Interviewer: What is the target, and where is its site?

Designer: It is a putative restriction endonuclease domain-containing protein, possibly just one domain. The site spans helices, strands and loops.

Interviewer: The target sequence is MSLDEIYRHLREYRDELVPPPGFAPPEISGGQIIMMMSPSRAHDLNALRIRRQLDSQLTGDLVAVNLGDVEDVSLGKLRRPDVLVVPESAFEADSSAEDARGIDPHAARLVVEIVSPANPENDYEGKLRDYPAMGVPHYLIVDPRRGVCVHHWHIGSRDGRPVYEGTAPYAFGDKITIGEWTLDTSELRRYRPETA

The starting 91-residue minibinder is MKFRLEETKIIDLGPVTLIIDRNPDAFLILRIDEDPDGPIDEEDDEKVRKIIREFMKLFEEYQKKEKDPRFRPRISIIKANLDSERLVISR

Computed backbone of the complex, before any changes:
Amino acid sequence: MSLDEIYRHLREYRDELVPPPGFAPPEISGGQIIMMMSPSRAHDLNALRIRRQLDSQLTGDLVAVNLGDVEDVSLGKLRRPDVLVVPESAFEADSSAEDARGIDPHAARLVVEIVSPANPENDYEGKLRDYPAMGVPHYLIVDPRRGVCVHHWHIGSRDGRPVYEGTAPYAFGDKITIGEWTLDTSELRRYRPETA
Amino acid sequence: MKFRLEETKIIDLGPVTLIIDRNPDAFLILRIDEDPDGPIDEEDDEKVRKIIREFMKLFEEYQKKEKDPRFRPRISIIKANLDSERLVISR
């Protein structure tokens, strides 16, 4: 089967998956549907704080949102970034059937992912492969487990595959420069340690 | 308590594989292989959709029993095949 045929089947199965309470809508990548538990309040607060900072700096028709799927049918990928910077017009681009389809990832200017306590390889490996292939120019990983961030940018090629050639690590408390935007991480919070 | 399996469960549904991952916070993976055992026909497709619905129903019922917001449900898959179309969720 081709990637498009595999994705079409997975997309239909995903549409039938009604996430039970406590679970997020599934993502699709690598020929798989992946359903994760819903984020904690701490995760969502960090996402909200990042969105607000970005949105206060955006010009033109760019907006920062905490909602929105990016979908690349030819690559067989559907991802649900925690924060997405995209032209507002991307939500208006296909008014007839677009509610069922995700946003074209080539419209995205920045994706931010906040690492959950479990399955960090999804953000550090899976999405790190996916977002440059989908043409997302800036990818920021925010890791409240360790109080660090990693900014990826500048899509190049390695062995014929899109990769980010720029990478820069940060600690919570730093200011991160992403193009013309600045993100102040001093108000971001680590996850609390689990008690025995 | 944690939401996890003691081991990853793999259920072969023909060209479709259901993987219940033992990682915390991840519990359902459906995979279609690039080199399938055959095309997904309408009969296989209908069985996969039925198993998905039954799994979601059983999982929701399990969650109602475990009402502690800090409790993470544990899912065990005992046996499933396309003919029986049944899964079991337990602690």

How is each candidate judged?

Designer: Against the reference, the best design so far. All structures and binding changes are computed, not measured. Edited residues are the binder's, and the partners they contact are the target's.

Interviewer: What does Asp33Glu do in the third strand?

Designer: The start has no reliable pose, so Asp33 has no known partners. Predicted affinity decreases, and the placement stays uncertain.

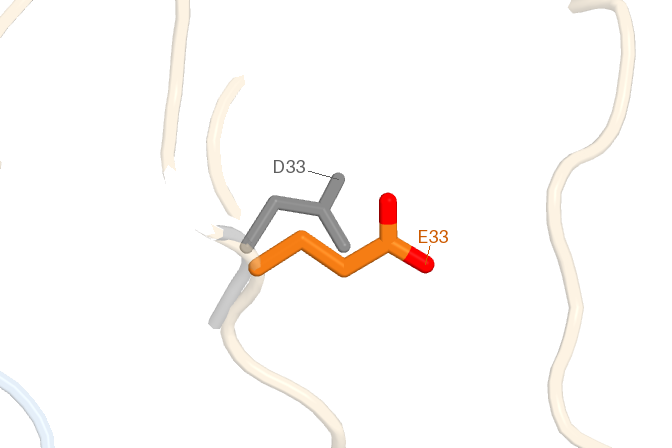
Asp33Glu, with the old side chain gray and the new orange; target residues, blue elsewhere, are too distant to draw. Only one of the repeated predictions is pictured each time, with dashes for its possible hydrogen bonds; the text follows the consensus of the predictions, so the two can differ.

Interviewer: And Leu28Met + Leu30Tyr + Arg49Trp, two in that strand and one in the first helix?

Designer: It ranks worse, with no dependable contacts before or after to explain why.

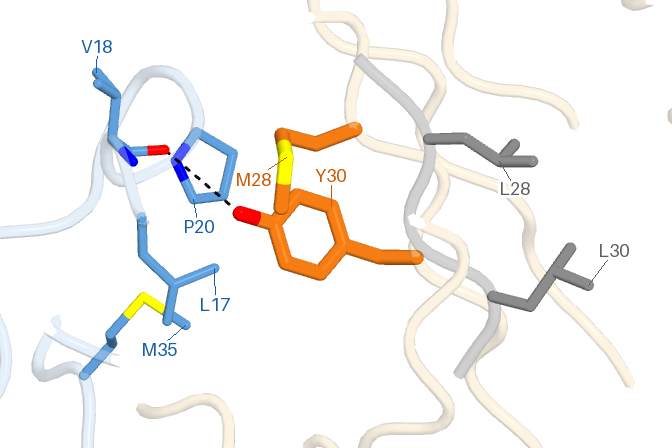
Leu28Met and Leu30Tyr, with target Leu17, Val18, Pro20 and Met35.

Interviewer: What about Leu30Thr + Arg31His + Arg49Tyr?

Designer: Computed binding goes down, and the binder still has no settled position.

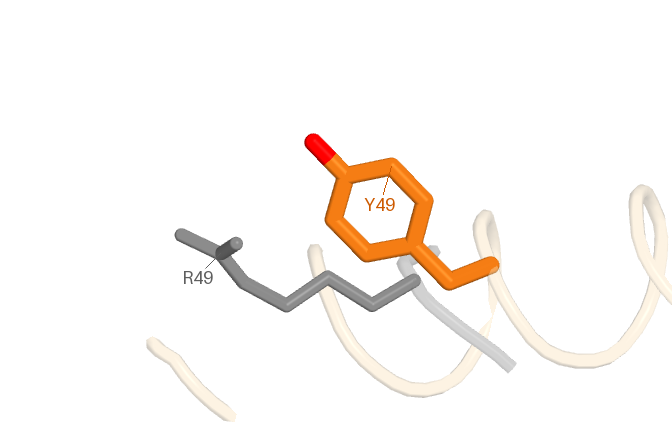
Arg49Tyr, with no target residue near enough to draw.

Interviewer: Val16Thr + Leu30Phe + Asp45Gly spans two strands and a helix. How does it fare?

Designer: It is predicted to bind worse, again without a pose to interpret.

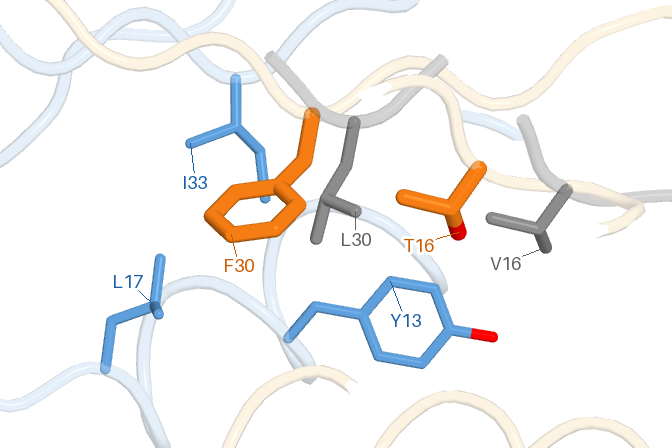
Val16Thr and Leu30Phe, with target Tyr13, Leu17 and Ile33.

Interviewer: And Leu30Ile + Asp33Glu + Lys79Glu, which includes the second helix?

Designer: Predicted affinity increases over the unplaced start, making this the reference. A credible pose appears, with Ile30 against target Ile33 and their backbones hydrogen-bonded. Neither new glutamate makes a lasting contact. Isoleucine suits strands and may encourage pairing, but its effect isn't isolated.

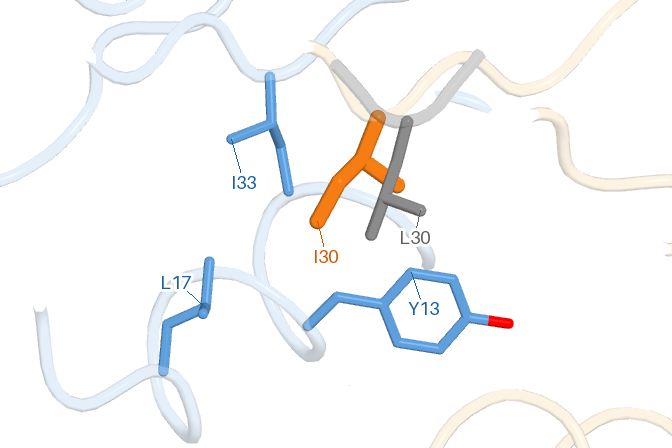
Leu30Ile, with target Tyr13, Leu17 and Ile33.

Interviewer: In Ile40His + Arg49Lys, what is being replaced?

Designer: Loop residue Ile40 rests on target Met1 and His9. Arg49 forms salt bridges with Glu12 and Glu16 and leans on Tyr13. The candidate ranks worse and its pose becomes unreliable. Lysine keeps the charge but may bridge two acids less well, though losing isoleucine's packing could also be responsible.

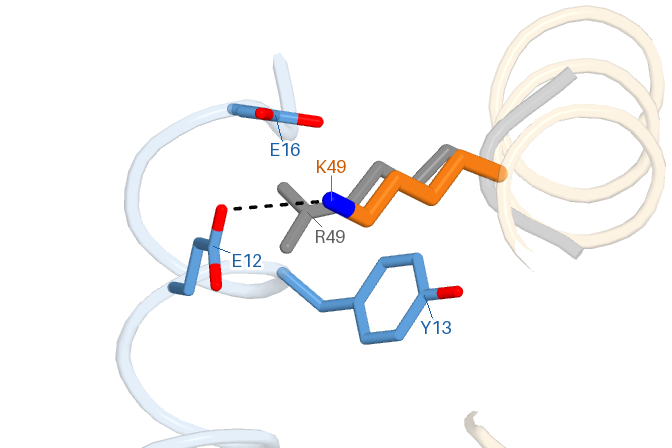
Arg49Lys, with target Glu12, Tyr13 and Glu16.

Interviewer: What about Phe27Gly + Glu34Val + Phe55Met?

Designer: In the third strand, Phe27 lies against target Met35 and Glu34 grazes Met1 and Ile6. Helical Phe55 has no stable partner. Computed binding goes up sharply, and all three edits carry forward. The pose shifts, breaking the backbone bonds from Leu28 to target Met35 and Ile30 to target Ile33, while Leu28 gains Phe23 and Met37. Val34 meets Leu10 and Tyr13, Gly27 only brushes Met37, and Met55 stays uninvolved. Valine probably suits that hydrophobic patch better than an acid, and removing Phe27's ring may let the strand slide.

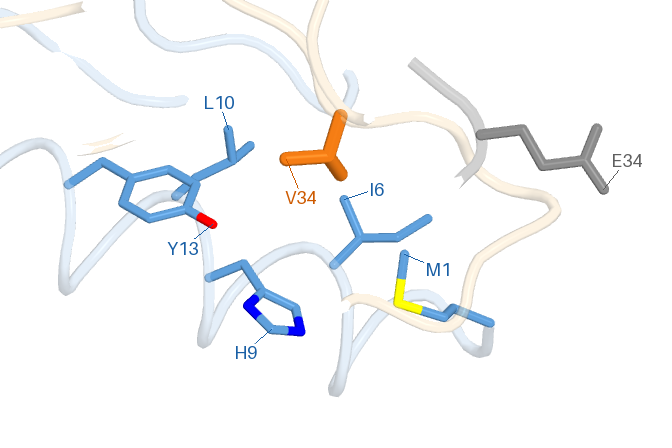
Glu34Val, with target Met1, Ile6, His9, Leu10 and Tyr13.

Interviewer: What does Arg49Asp do alone?

Designer: Arg49 still bridges target Glu12 and Glu16. Predicted affinity decreases steeply, and no trustworthy pose remains. A short, negative side chain cannot make those salt bridges and probably repels both acids.

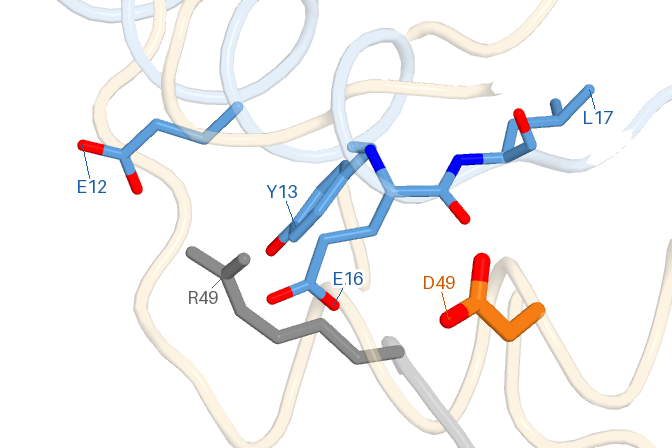
Arg49Asp laid onto the reference pose, with target Glu12, Tyr13, Glu16 and Leu17.

Interviewer: And two loop edits, Asp25Trp + Glu85Ile?

Designer: Asp25 skims target Ala118, and Glu85 has no regular partner. This ranks worse. Trp25 reaches Glu194 and Ile85 finds nothing, while the binder shifts, losing Leu28's contact with Met37 and hydrogen bonds to Gln32 and Ser38. The bulky ring may be displacing it.

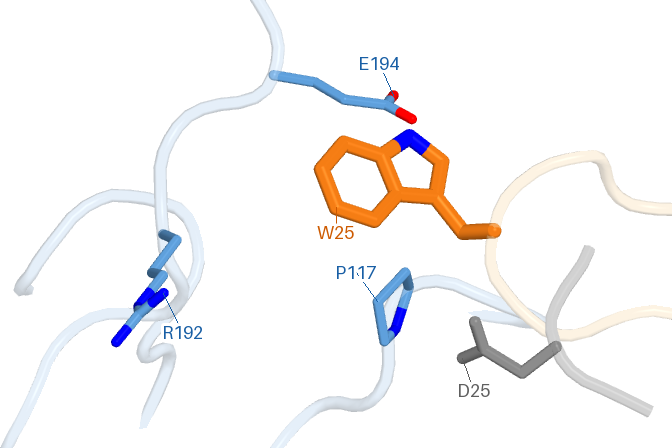
Asp25Trp, with target Pro117, Arg192 and Glu194.

Interviewer: How about Glu33Met?

Designer: Glu33 touches target Gln32 and hydrogen-bonds to it. Computed binding is essentially unchanged, so the reference stays. Methionine keeps the packing without the bond, suggesting that bond matters little, although a new salt bridge from Glu85 to target Arg51 may compensate.

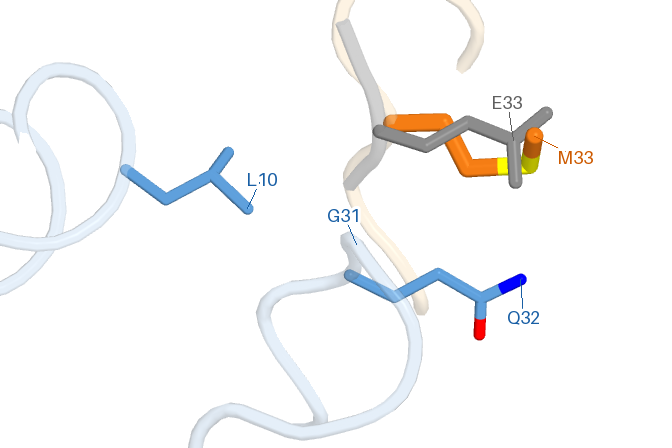
Glu33Met, with target Leu10, Gly31 and Gln32.

Interviewer: What happens with Arg31Tyr + Phe59Val?

Designer: Arg31 hydrogen-bonds to target Gln32, and Phe59, in the first helix, just reaches Pro20. The candidate is predicted to bind better and becomes the reference. Tyr31 covers Gln32 and Ile34, and Val59 fits against Pro20 and Phe23. Broader nonpolar contact plausibly outweighs the bonds to Gln32 lost at binder positions 31 and 33, though either edit could dominate.

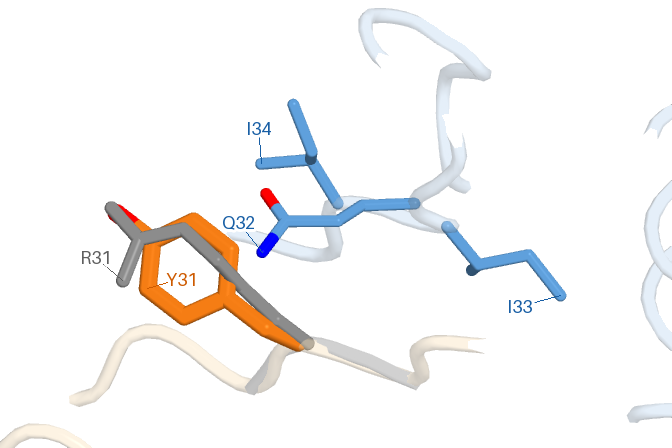
Arg31Tyr, with target Gln32, Ile33 and Ile34.

Interviewer: And Asp25Leu + Pro73Gly + Glu79Tyr?

Designer: Asp25 sits on target Ala118, loop residue Pro73 lightly touches Pro21, Gly22 and Met37, and Glu79 now pairs with Arg80. Computed binding goes down heavily, leaving the pose uncertain. Removing a salt bridge and loosening a loop could both contribute.

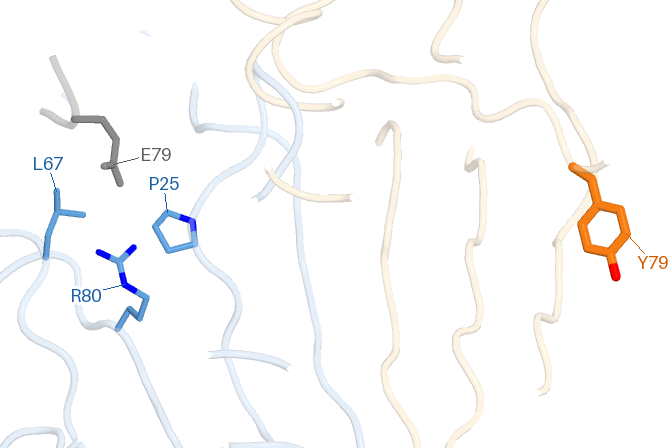
Glu79Tyr laid onto the reference pose, with target Pro25, Leu67 and Arg80.

Interviewer: What about Val16Arg + Leu28Gly + Ile78Lys?

Designer: Val16 grazes target Tyr13. Leu28 lies on Phe23 and Met37, bonding to the latter's backbone, and Ile78 nestles against Asp44, Asn66 and Leu67. It ranks far worse, with no convincing placement. Stripping one hydrophobic anchor and charging another is a likely cause.

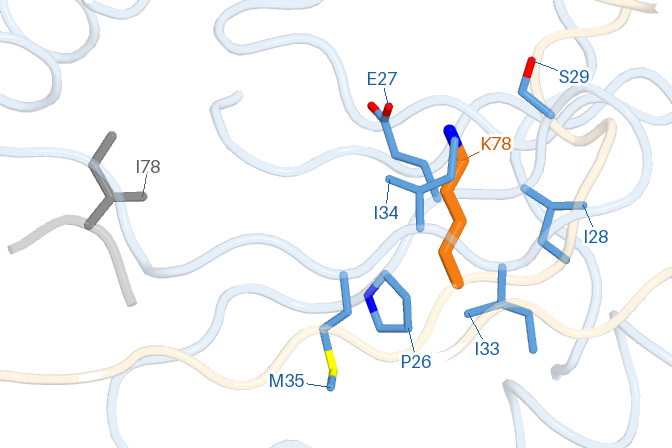
Ile78Lys laid onto the reference pose, with target residues including Ile28, Ile33, Ile34 and Met35.

Interviewer: How does Leu28Trp + Glu33Asp + Arg49His fare?

Designer: Leu28 and Arg49 have the partners already described, and Glu33 touches target Gln32. Predicted affinity decreases greatly, and the pose is no longer dependable. Tryptophan may crowd leucine's place, while histidine, shorter and mostly neutral, is unlikely to replace arginine's salt bridges.

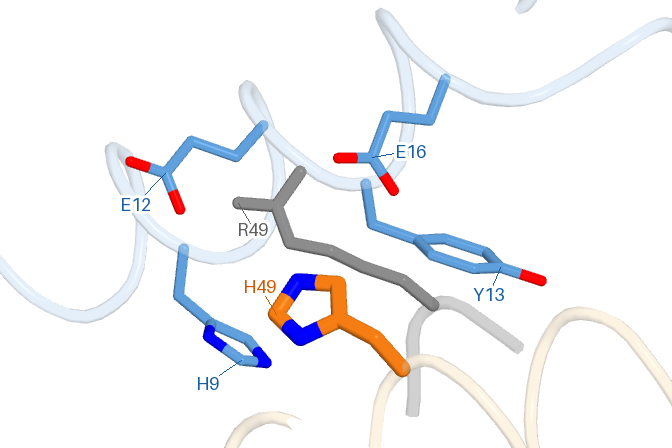
Arg49His, with target His9, Glu12, Tyr13 and Glu16.

Interviewer: What does Gly38Leu do?

Designer: Gly38, in a loop, has only a glancing contact with target Met1. Computed binding goes up, so the edit joins the reference. Leucine touches Met1 just as lightly, and Glu33 regains its bond to Gln32. These contacts explain little; perhaps the loop is stiffer.

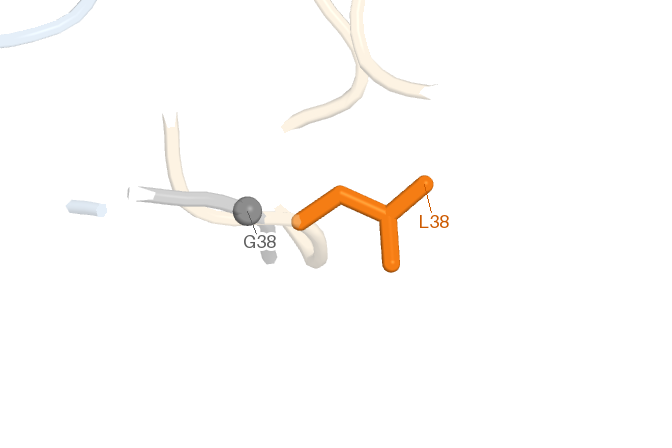
Gly38Leu, with no target residue close enough to show.

Interviewer: And Asn23Asp + Ala26Lys + Phe71Lys?

Designer: Asn23 brushes target Ala118, Ala26 packs against it, and Phe71 skims Met37. This is predicted to bind worse. Asp23 also brushes Asn119 and Lys26 adds Met36 and Ser116, but Lys71 has no lasting partner. Leu28 loses Met37, Met56 loses Leu17, and Arg74 loses its bond to Ser38. Gains at the edge may be unsettling the center.

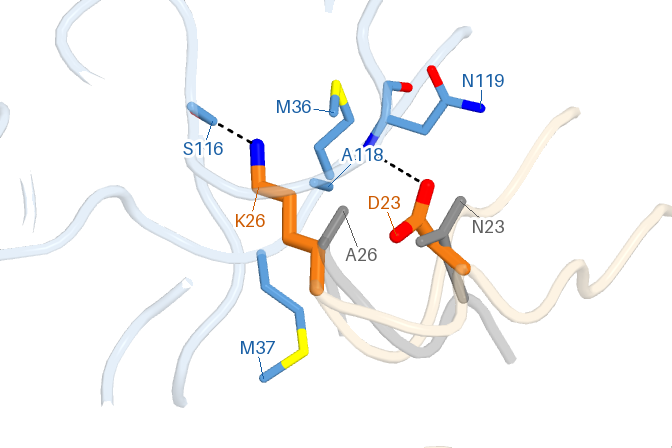
Asn23Asp and Ala26Lys, with target Met36, Met37, Ser116, Ala118 and Asn119.

Interviewer: What about Ile19Thr + Leu28Gly + Ile75Phe?

Designer: Neither isoleucine consistently touches the target, while Leu28 rests on Phe23 and Met37. The candidate ranks much worse. The pose shifts, Gly28 only grazes its neighbors, and Thr19 and Phe75 find no stable partners. Losing leucine's packing is the likeliest reason, though the other edits could disturb the binder's fold.

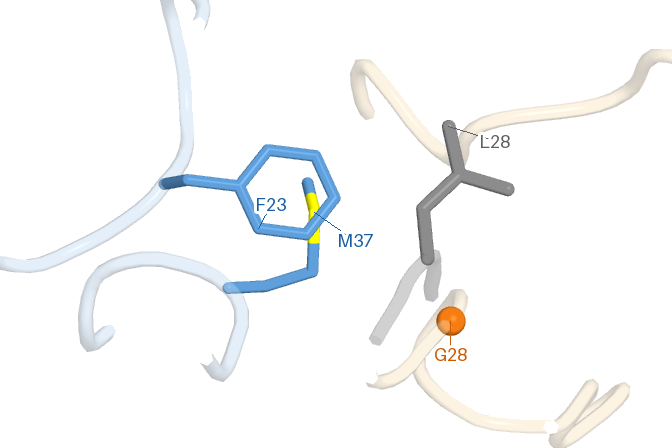
Leu28Gly, with target Phe23 and Met37.

Interviewer: Which design is best overall?

Designer: The one carrying Phe27Gly + Leu30Ile + Arg31Tyr + Asp33Glu + Glu34Val + Gly38Leu + Phe55Met + Phe59Val + Lys79Glu. It is predicted to bind far better than the start, with a confidently modelled interface.

Its sequence is MKFRLEETKIIDLGPVTLIIDRNPDAGLIIYIEVDPDLPIDEEDDEKVRKIIREMMKLVEEYQKKEKDPRFRPRISIIEANLDSERLVISR

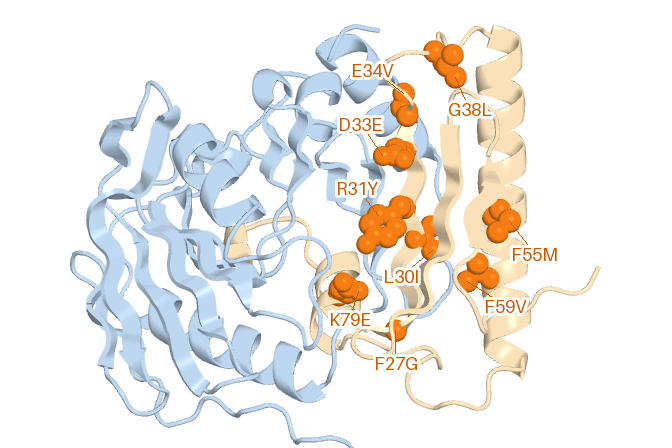
The final complex, target pale blue and binder pale orange, with side chains that differ from the start as orange spheres.

Interviewer: So what does this target want from a binder?

Designer: The predictions favor a largely hydrophobic strand paired with the target's own, with backbone bonds from binder Ile30 to Met35, Ile32 to Ile33, and Val34 to Gly31. Leu28 covers target Phe23 and Met37, Tyr31 covers Ile34, and Val34 meets Ile6 and Leu10.

Alongside, they favor nonpolar helix faces, with binder Ile52, Met56 and Val59 along target Tyr13, Leu17, Pro20 and Phe23, and Ile78 against Leu48 and Leu67. Complementary charges complete the interface: binder Arg49 faces Glu12 and Glu16, Arg53 faces Glu16, and Glu79 faces Arg80. Position 33 accepts glutamate or methionine.

The clearest thing to avoid is an acid at binder position 49. The predictions also lean against other replacements there, glycine or tryptophan at 28, lysine at 78 and bulk at 25, though those appear only alongside other edits.